# Antibody Fv variants against a Streptomyces STAS domain-containing protein

The target was a STAS domain-containing protein from Streptomyces: MSLDWQYATHRDVVVVTLTGHLGGEALACFVGAIAWVQARSTGPVLLDVTGLISWSTEGEAAVLDAARLLGTQPLALCGISDLPTRAIAANGPNPLSIYPDLDTALDALIPQG

The starting Fv, with heavy (HC) and light (LC) chains each numbered sequentially: VH: QVQLQESGPGLVKPSETLSLTCTVSGFSVSGARWHWVRQAPGKGLEWLGVITRSGKTLYNTPFTSRLTISVDTSKNQFSLKLSSVTAADTAVYYCARADRSTFDHWGQGTLVTVSS VL: EIVLTQSPDFQSVTPKEKVTITCRASQSVYDDLHWYQQKPDQSPKLLIKHASTLESGIPSRFSGSGSGTDFTLTINSLEAEDAATYYCQQSSFMPFTFGQGTKLEIK

This is the structural model for those sequences.
Amino acid sequence: MSLDWQYATHRDVVVVTLTGHLGGEALACFVGAIAWVQARSTGPVLLDVTGLISWSTEGEAAVLDAARLLGTQPLALCGISDLPTRAIAANGPNPLSIYPDLDTALDALIPQG
Amino acid sequence: QVQLQESGPGLVKPSETLSLTCTVSGFSVSGARWHWVRQAPGKGLEWLGVITRSGKTLYNTPFTSRLTISVDTSKNQFSLKLSSVTAADTAVYYCARADRSTFDHWGQGTLVTVSS
Amino acid sequence: EIVLTQSPDFQSVTPKEKVTITCRASQSVYDDLHWYQQKPDQSPKLLIKHASTLESGIPSRFSGSGSGTDFTLTINSLEAEDAATYYCQQSSFMPFTFGQGTKLEIK
Repeated sequence: MSLDWQYATHRDVVVVTLTGHLGGEALACFVGAIAWVQARSTGPVLLDVTGLISWSTEGEAAVLDAARLLGTQPLALCGISDLPTRAIAANGPNPLSIYPDLDTALDALIPQG
Repeated sequence: QVQLQESGPGLVKPSETLSLTCTVSGFSVSGARWHWVRQAPGKGLEWLGVITRSGKTLYNTPFTSRLTISVDTSKNQFSLKLSSVTAADTAVYYCARADRSTFDHWGQGTLVTVSS
Repeated sequence: EIVLTQSPDFQSVTPKEKVTITCRASQSVYDDLHWYQQKPDQSPKLLIKHASTLESGIPSRFSGSGSGTDFTLTINSLEAEDAATYYCQQSSFMPFTFGQGTKLEIK
């Protein structure tokens, strides 16, 4: 099982959609995808992980560390309810904004008007 | 207290479908990731697959064409179907709950023998 | 897929002695390596998670160490009830895989 990714732009928000498994050799693929997005965009980045079947502890850590890789671009995450989490706090602070789904995340990231 | 119990026929003929059900008590089947693991007599453990809370499945490579894992929320159960069985599929089958990718609860296991 | 190789396959051990079991992964699984105990005719029981974290209710004579490719399960002062087969399992890669098992018997 490998990682696949796609991107789309919604106004100035880049949505990166992940499917498959994020762990093992896929970690380098994920870091490369983040770097590619950073090189080609300046606005907020949203990671939609709804389509991931699983991630390893290191995959989860890589997602949480992606904000550092993006520099000044804001990073948000959605769709983690199906994933085994170790570092993400259910009711505590997290290093990035986490939304239940894509629509909720986009509502928060795209100004109304 | 979470408990898992496998049920199903103990004898299956070659080429037929092995069908097992895991009944979950003390916990909602909708609230976790559920796994099947098997162990051939005198052998080690072999991971078969997982079903996520949203119903996504992932199967171990040798089983991708033969294995189906599904959930019945009304009965608080999840199940395994393995088609086209051979003697090599004779094993004790365990259902298990995952907690952060470790198997913290296991059923007692049920032996399925594939024989004509 | 990740191959986990345990050593030894079998060990006969005197009570109260220290027992060491190893698990070697074919490539790094970071700390996503877990240990299970299986007594005859029983289901597996989780002992150690994430290389070194003792599962609740497991006696403190059990400990785990290692990271990357080399991992160790240690039983300090073996008791008769520890006669069992021990398995390592990795969760860094899909599919999940188990070691071939290490059977401990009491002399």

All structures and binding outcomes here were computed, and none was measured experimentally.

## HC S54R + LC Y30N + LC S92D

This variant altered CDR-H2, CDR-L1 and CDR-L3 of the starting design, which had no reliable pose from which to read contacts. It scored below the start, which remained the working design. The variant could not be placed reliably either, leaving the drop unexplained.

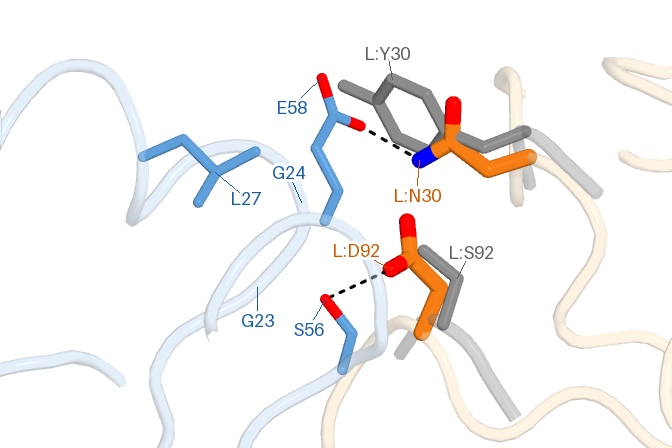
LC S92D and LC Y30N, with old side chains gray, new ones orange, and target G23, G24, L27, S56 and E58 blue. Here and below, any dashes link polar atoms that lie close in one sampled model; the text counts only contacts that most of the models share.

## HC R33T + LC Y30N + LC D31Q

Neutral polar residues replaced two charges and a ring in CDR-H1 and CDR-L1, none with assignable contacts. Predicted binding was weaker, and the substitutions were dropped. The pose stayed uncertain and offered no explanation.

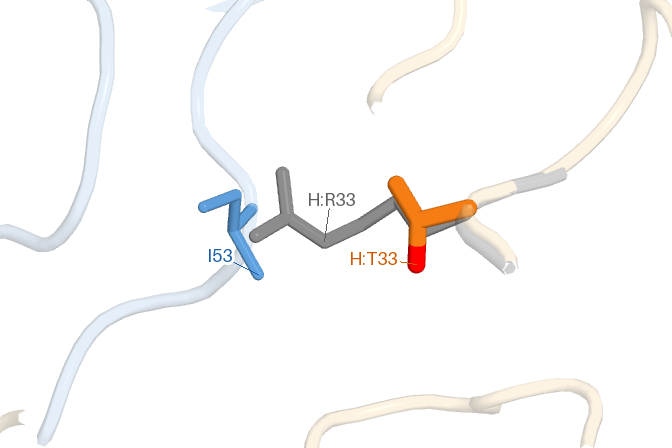
HC R33T near target I53, with the old binder laid onto the new pose.

## HC A98F

A CDR-H3 alanine, its contacts likewise undefined, became phenylalanine. The calculation strongly favored this variant, and it became the working design. A well-defined pose emerged, with HC F98 against target S54. The larger side chain probably filled space that a methyl could not, helping to seat the loop.

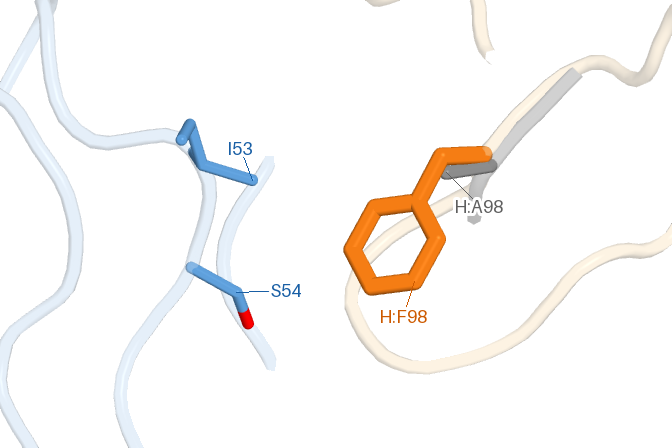
HC A98F beside target I53 and S54, with the old binder laid onto the new pose.

## LC D32S + LC F93T + LC M94L

LC D32 had touched target S56 and T57, hydrogen bonding to the latter's backbone and side chain. In CDR-L3, F93 had rested on target G24, and LC M94 on target S2, H21 and I53. The variant scored far below the working design and was discarded. It had no dependable pose, perhaps because several supports changed together, though no single substitution could be blamed.

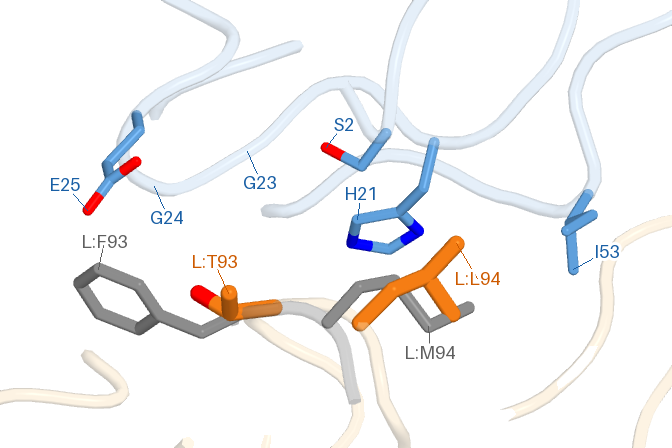
LC M94L and LC F93T near target S2, H21, G24 and I53.

## LC H50F

In CDR-L2, H50 had lain against target R86 and hydrogen bonded to it. Phenylalanine was expected to reduce affinity and was not kept. Its ring met target P84 and R86 without that bond. The LC S92 backbone gained a bond to target H21, while HC R100 lost packing against target D82. The losses apparently outweighed the gains in this background.

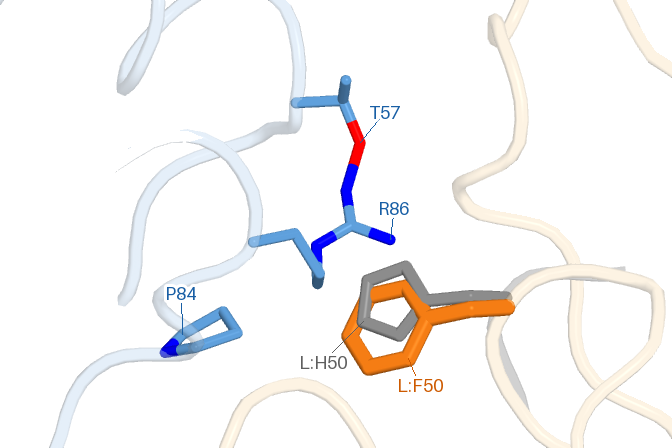
LC H50F with target T57, P84 and R86.

## HC D99R

This substitution reversed the charge of a CDR-H3 residue with no consistent target contact. Predicted binding was much weaker, so the working design stood. HC R99 formed a salt bridge with target D82, and HC R53, R100 and S101 gained hydrogen bonds. However, HC R33 and R100 stopped packing against target D82, and the HC R100 backbone lost its bond to target S54. This mixed exchange did not clearly explain so large a drop.

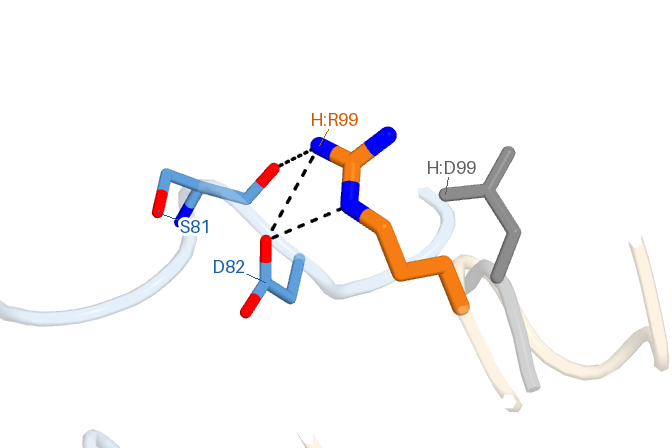
HC D99R near target S81 and D82.

## LC M94T

The CDR-L3 methionine had spanned target S2, H21 and I53. Threonine was heavily disfavored and was set aside. It reached only target H21, and LC H50 lost its bond to target R86, although other contacts formed with target D82 and H21. A short, branched side chain probably could not cover the patch that flexible methionine did.

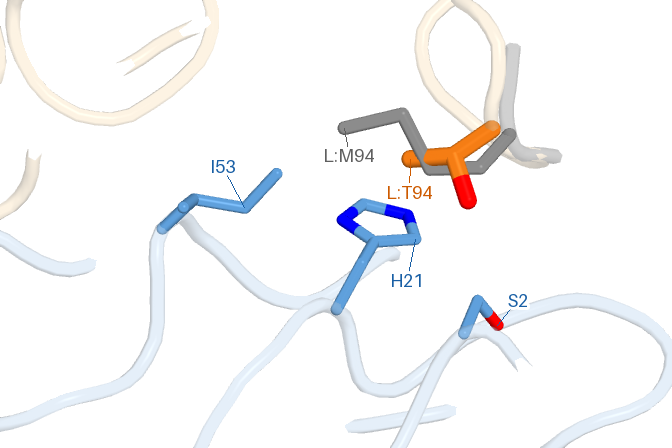
LC M94T among target S2, H21 and I53.

## LC S92L

LC S92, in CDR-L3, had shared a backbone-to-backbone hydrogen bond with target G24. With leucine, the variant scored far lower, and serine stayed. The complex could no longer be modelled with confidence. The extra bulk may have prevented the close approach that the backbone bond required.

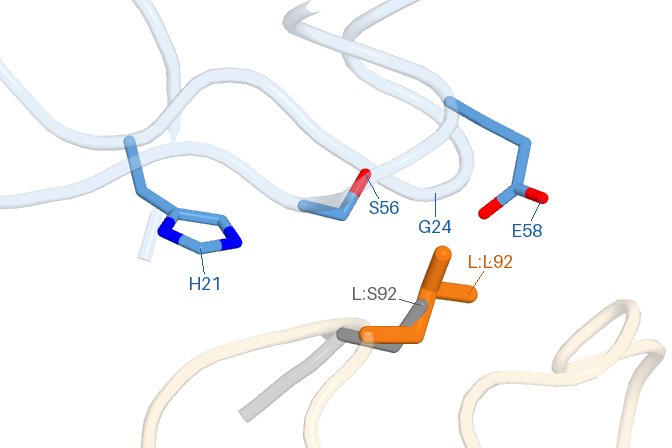
LC S92L near target H21, G24, S56 and E58.

## LC S91H

The neighboring LC S91 had bonded to target H21 through its backbone. Histidine was expected to reduce affinity sharply and was rejected. The pose again became uncertain, suggesting too little room for a ring here.

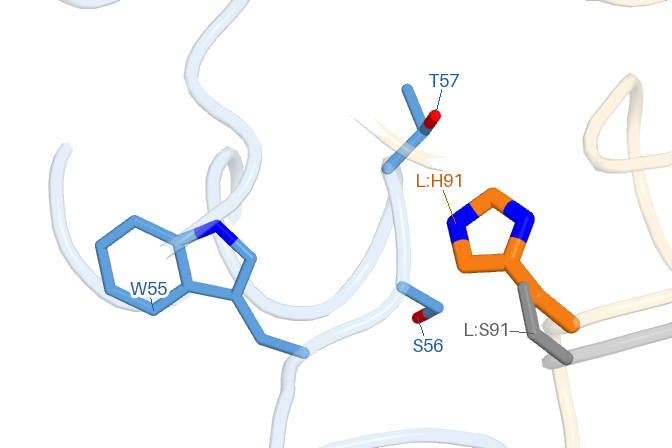
LC S91H beside target W55, S56 and T57.

## HC D99R + LC H50F + LC F93Q

HC D99 had lacked a steady partner, LC H50 had bonded to target R86, and LC F93 had covered target G24. Together, the substitutions scored above the working design, and all were carried forward.

HC R99 paired with target D82, LC F50 lay against target P84 and R86, and LC Q93 kept the contact with target G24. The HC R100 backbone bond moved from target S54 to D82, and HC S101 bonded to target S54, while HC R33 and R100 lost packing against target D82. HC D99R and LC H50F had each been disfavored alone, so their effects may depend on context. LC F93Q was never isolated and could not take sole credit.

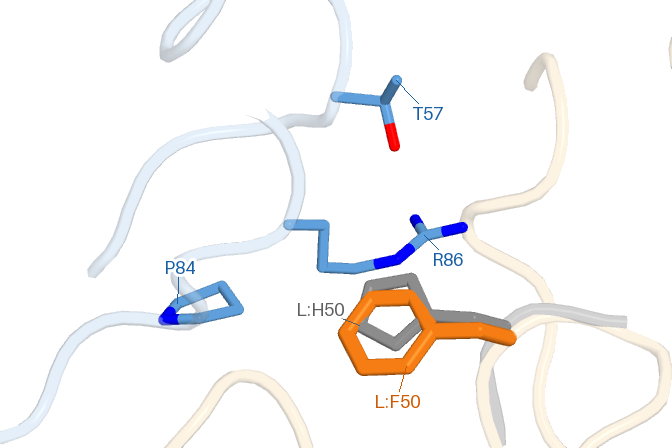
LC H50F in the combined variant, with target T57, P84 and R86.

## HC R53N

In CDR-H2, R53 had bonded to the target T50 backbone and formed a salt bridge with target D82. Predicted binding was stronger with asparagine, which joined the working design. HC N53 only grazed target T50 and G51, but HC R100 gained packing against target L83. With HC R33 and R99 also near target D82, removing an arginine may have eased crowding of positive charge.

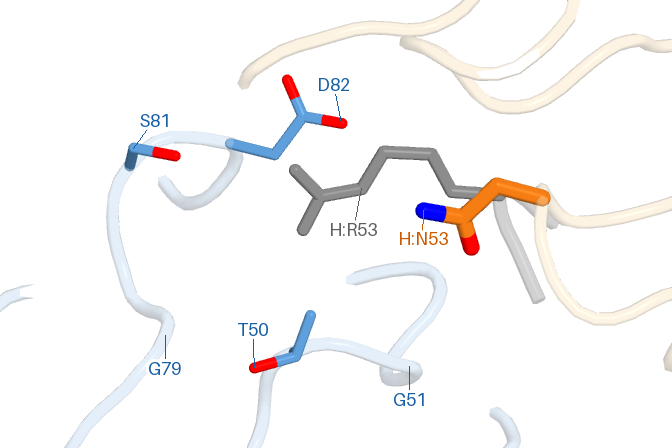
HC R53N near target T50, G51, S81 and D82.

## HC R33D

This CDR-H1 arginine had bonded to the backbones of target T50 and L52, leaned on I53 and paired with D82. The calculation disfavored aspartate, and arginine was retained. HC D33 kept only the contact with target I53, which HC L58 no longer packed against. Aspartate cannot donate arginine's hydrogen bonds, and its charge probably suited target D82 poorly.

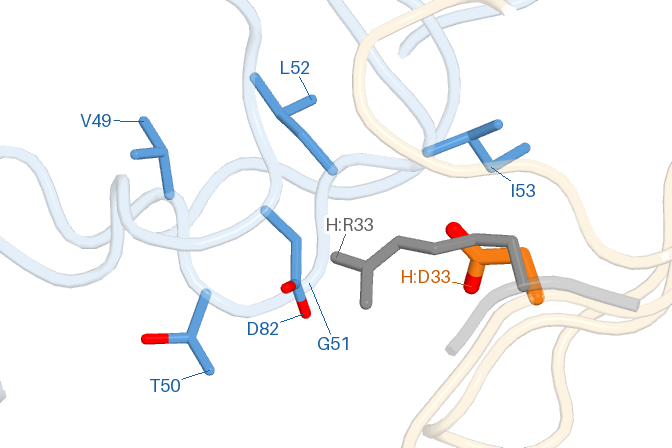
HC R33D with target T50, L52, I53 and D82.

## LC D31I

In CDR-L1, D31 had made a hydrogen bond to target T57 and a salt bridge with target R86. Predicted binding was essentially unchanged, and the working design kept aspartate. Isoleucine packed against both partners. HC R33 and S101 gained bonds to the target backbone, while LC Y30 traded its bond to target E58 for packing against T57. The new contacts seemed to offset the lost ones.

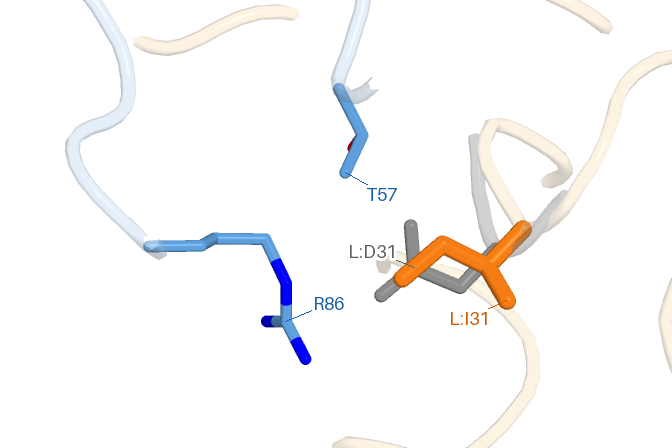
LC D31I beside target T57 and R86.

## HC R99D + LC D32Q + LC S91N

HC R99 had paired with target D82, LC D32 had held target S56 and T57, and the LC S91 backbone had bonded to target H21. Expected affinity fell steeply, and the variant was dropped. No reliable pose remained. Charge repulsion or the larger LC side chains could have contributed, but their effects were inseparable.

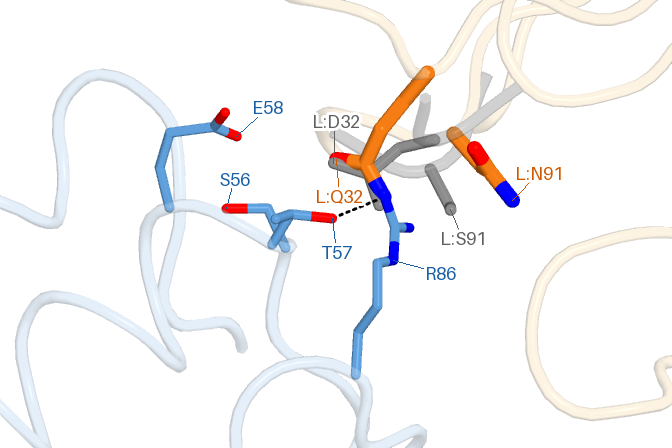
LC D32Q and LC S91N near target S56, T57, E58 and R86.

## HC V50A

HC V50, in CDR-H2, had sat against target I53. Alanine scored about level with it and was not adopted. The smaller side chain only brushed target I53, whose other binder neighbors probably supplied enough packing.

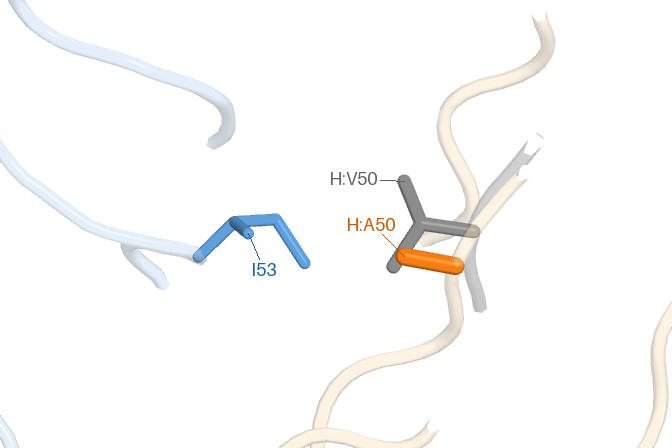
HC V50A next to target I53.

## LC F96H

The CDR-L3 phenylalanine had pressed against target H21. Histidine gave much weaker predicted binding, so phenylalanine stayed. LC H96 scarcely reached target H21, and LC M94 lost target S2 and I53, although HC R99 and S101 gained contacts. The smaller, more polar ring likely loosened this hydrophobic patch.

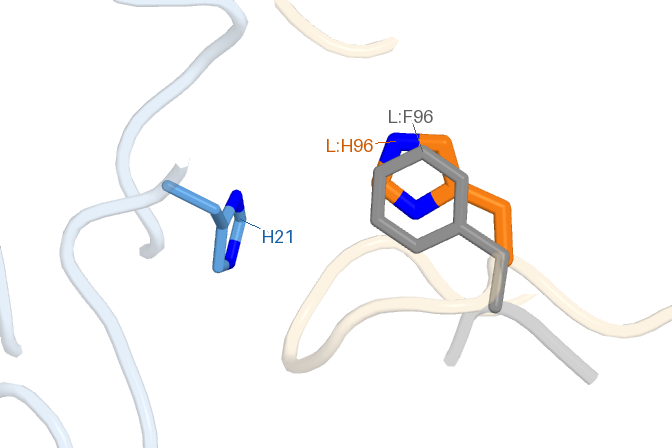
LC F96H next to target H21.

## The final design and what the predictions favored

The highest-ranked variant carried HC R53N + HC A98F + HC D99R + LC H50F + LC F93Q. It scored far above the start and had a confidently modelled interface.

Final sequence: VH: QVQLQESGPGLVKPSETLSLTCTVSGFSVSGARWHWVRQAPGKGLEWLGVITNSGKTLYNTPFTSRLTISVDTSKNQFSLKLSSVTAADTAVYYCARFRRSTFDHWGQGTLVTVSS VL: EIVLTQSPDFQSVTPKEKVTITCRASQSVYDDLHWYQQKPDQSPKLLIKFASTLESGIPSRFSGSGSGTDFTLTINSLEAEDAATYYCQQSSQMPFTFGQGTKLEIK

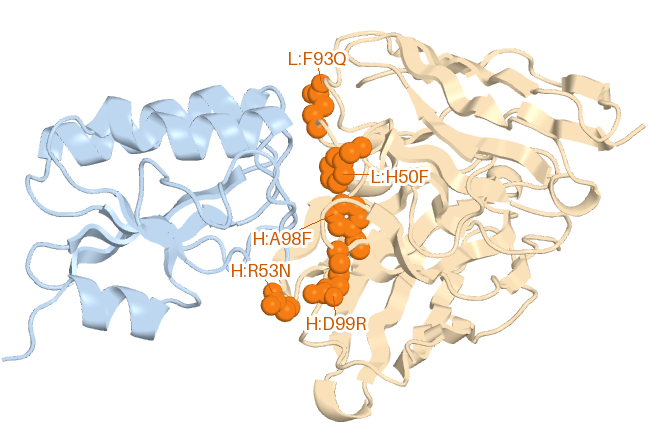
The final complex, with the target pale blue, the binder pale orange and side chains differing from the start as orange spheres.

The predictions favored large hydrophobic side chains around target H21, I53 and S54: phenylalanine at HC 98 and LC 96, and methionine at LC 94. Smaller or more polar residues there scored far lower, whereas HC 50 tolerated alanine. Serine was preferred over bulkier residues at LC 91 and 92, where the backbone approached the target.

Near target D82, the calculation favored arginine at HC 33 and neutral asparagine at HC 53. HC R99 and LC F50 were favored only in combination with each other and LC Q93, so an added salt bridge was no guarantee of stronger predicted binding. Near target T57 and R86, LC 31 accepted aspartate or isoleucine. The hydrogen-bonding LC D32 appeared worth keeping, although it was only ever changed alongside other residues.

The main things to avoid, by these predictions, were trimming HC F98, LC M94 or LC F96, adding bulk at LC 91 or 92, and placing an acid at HC 33.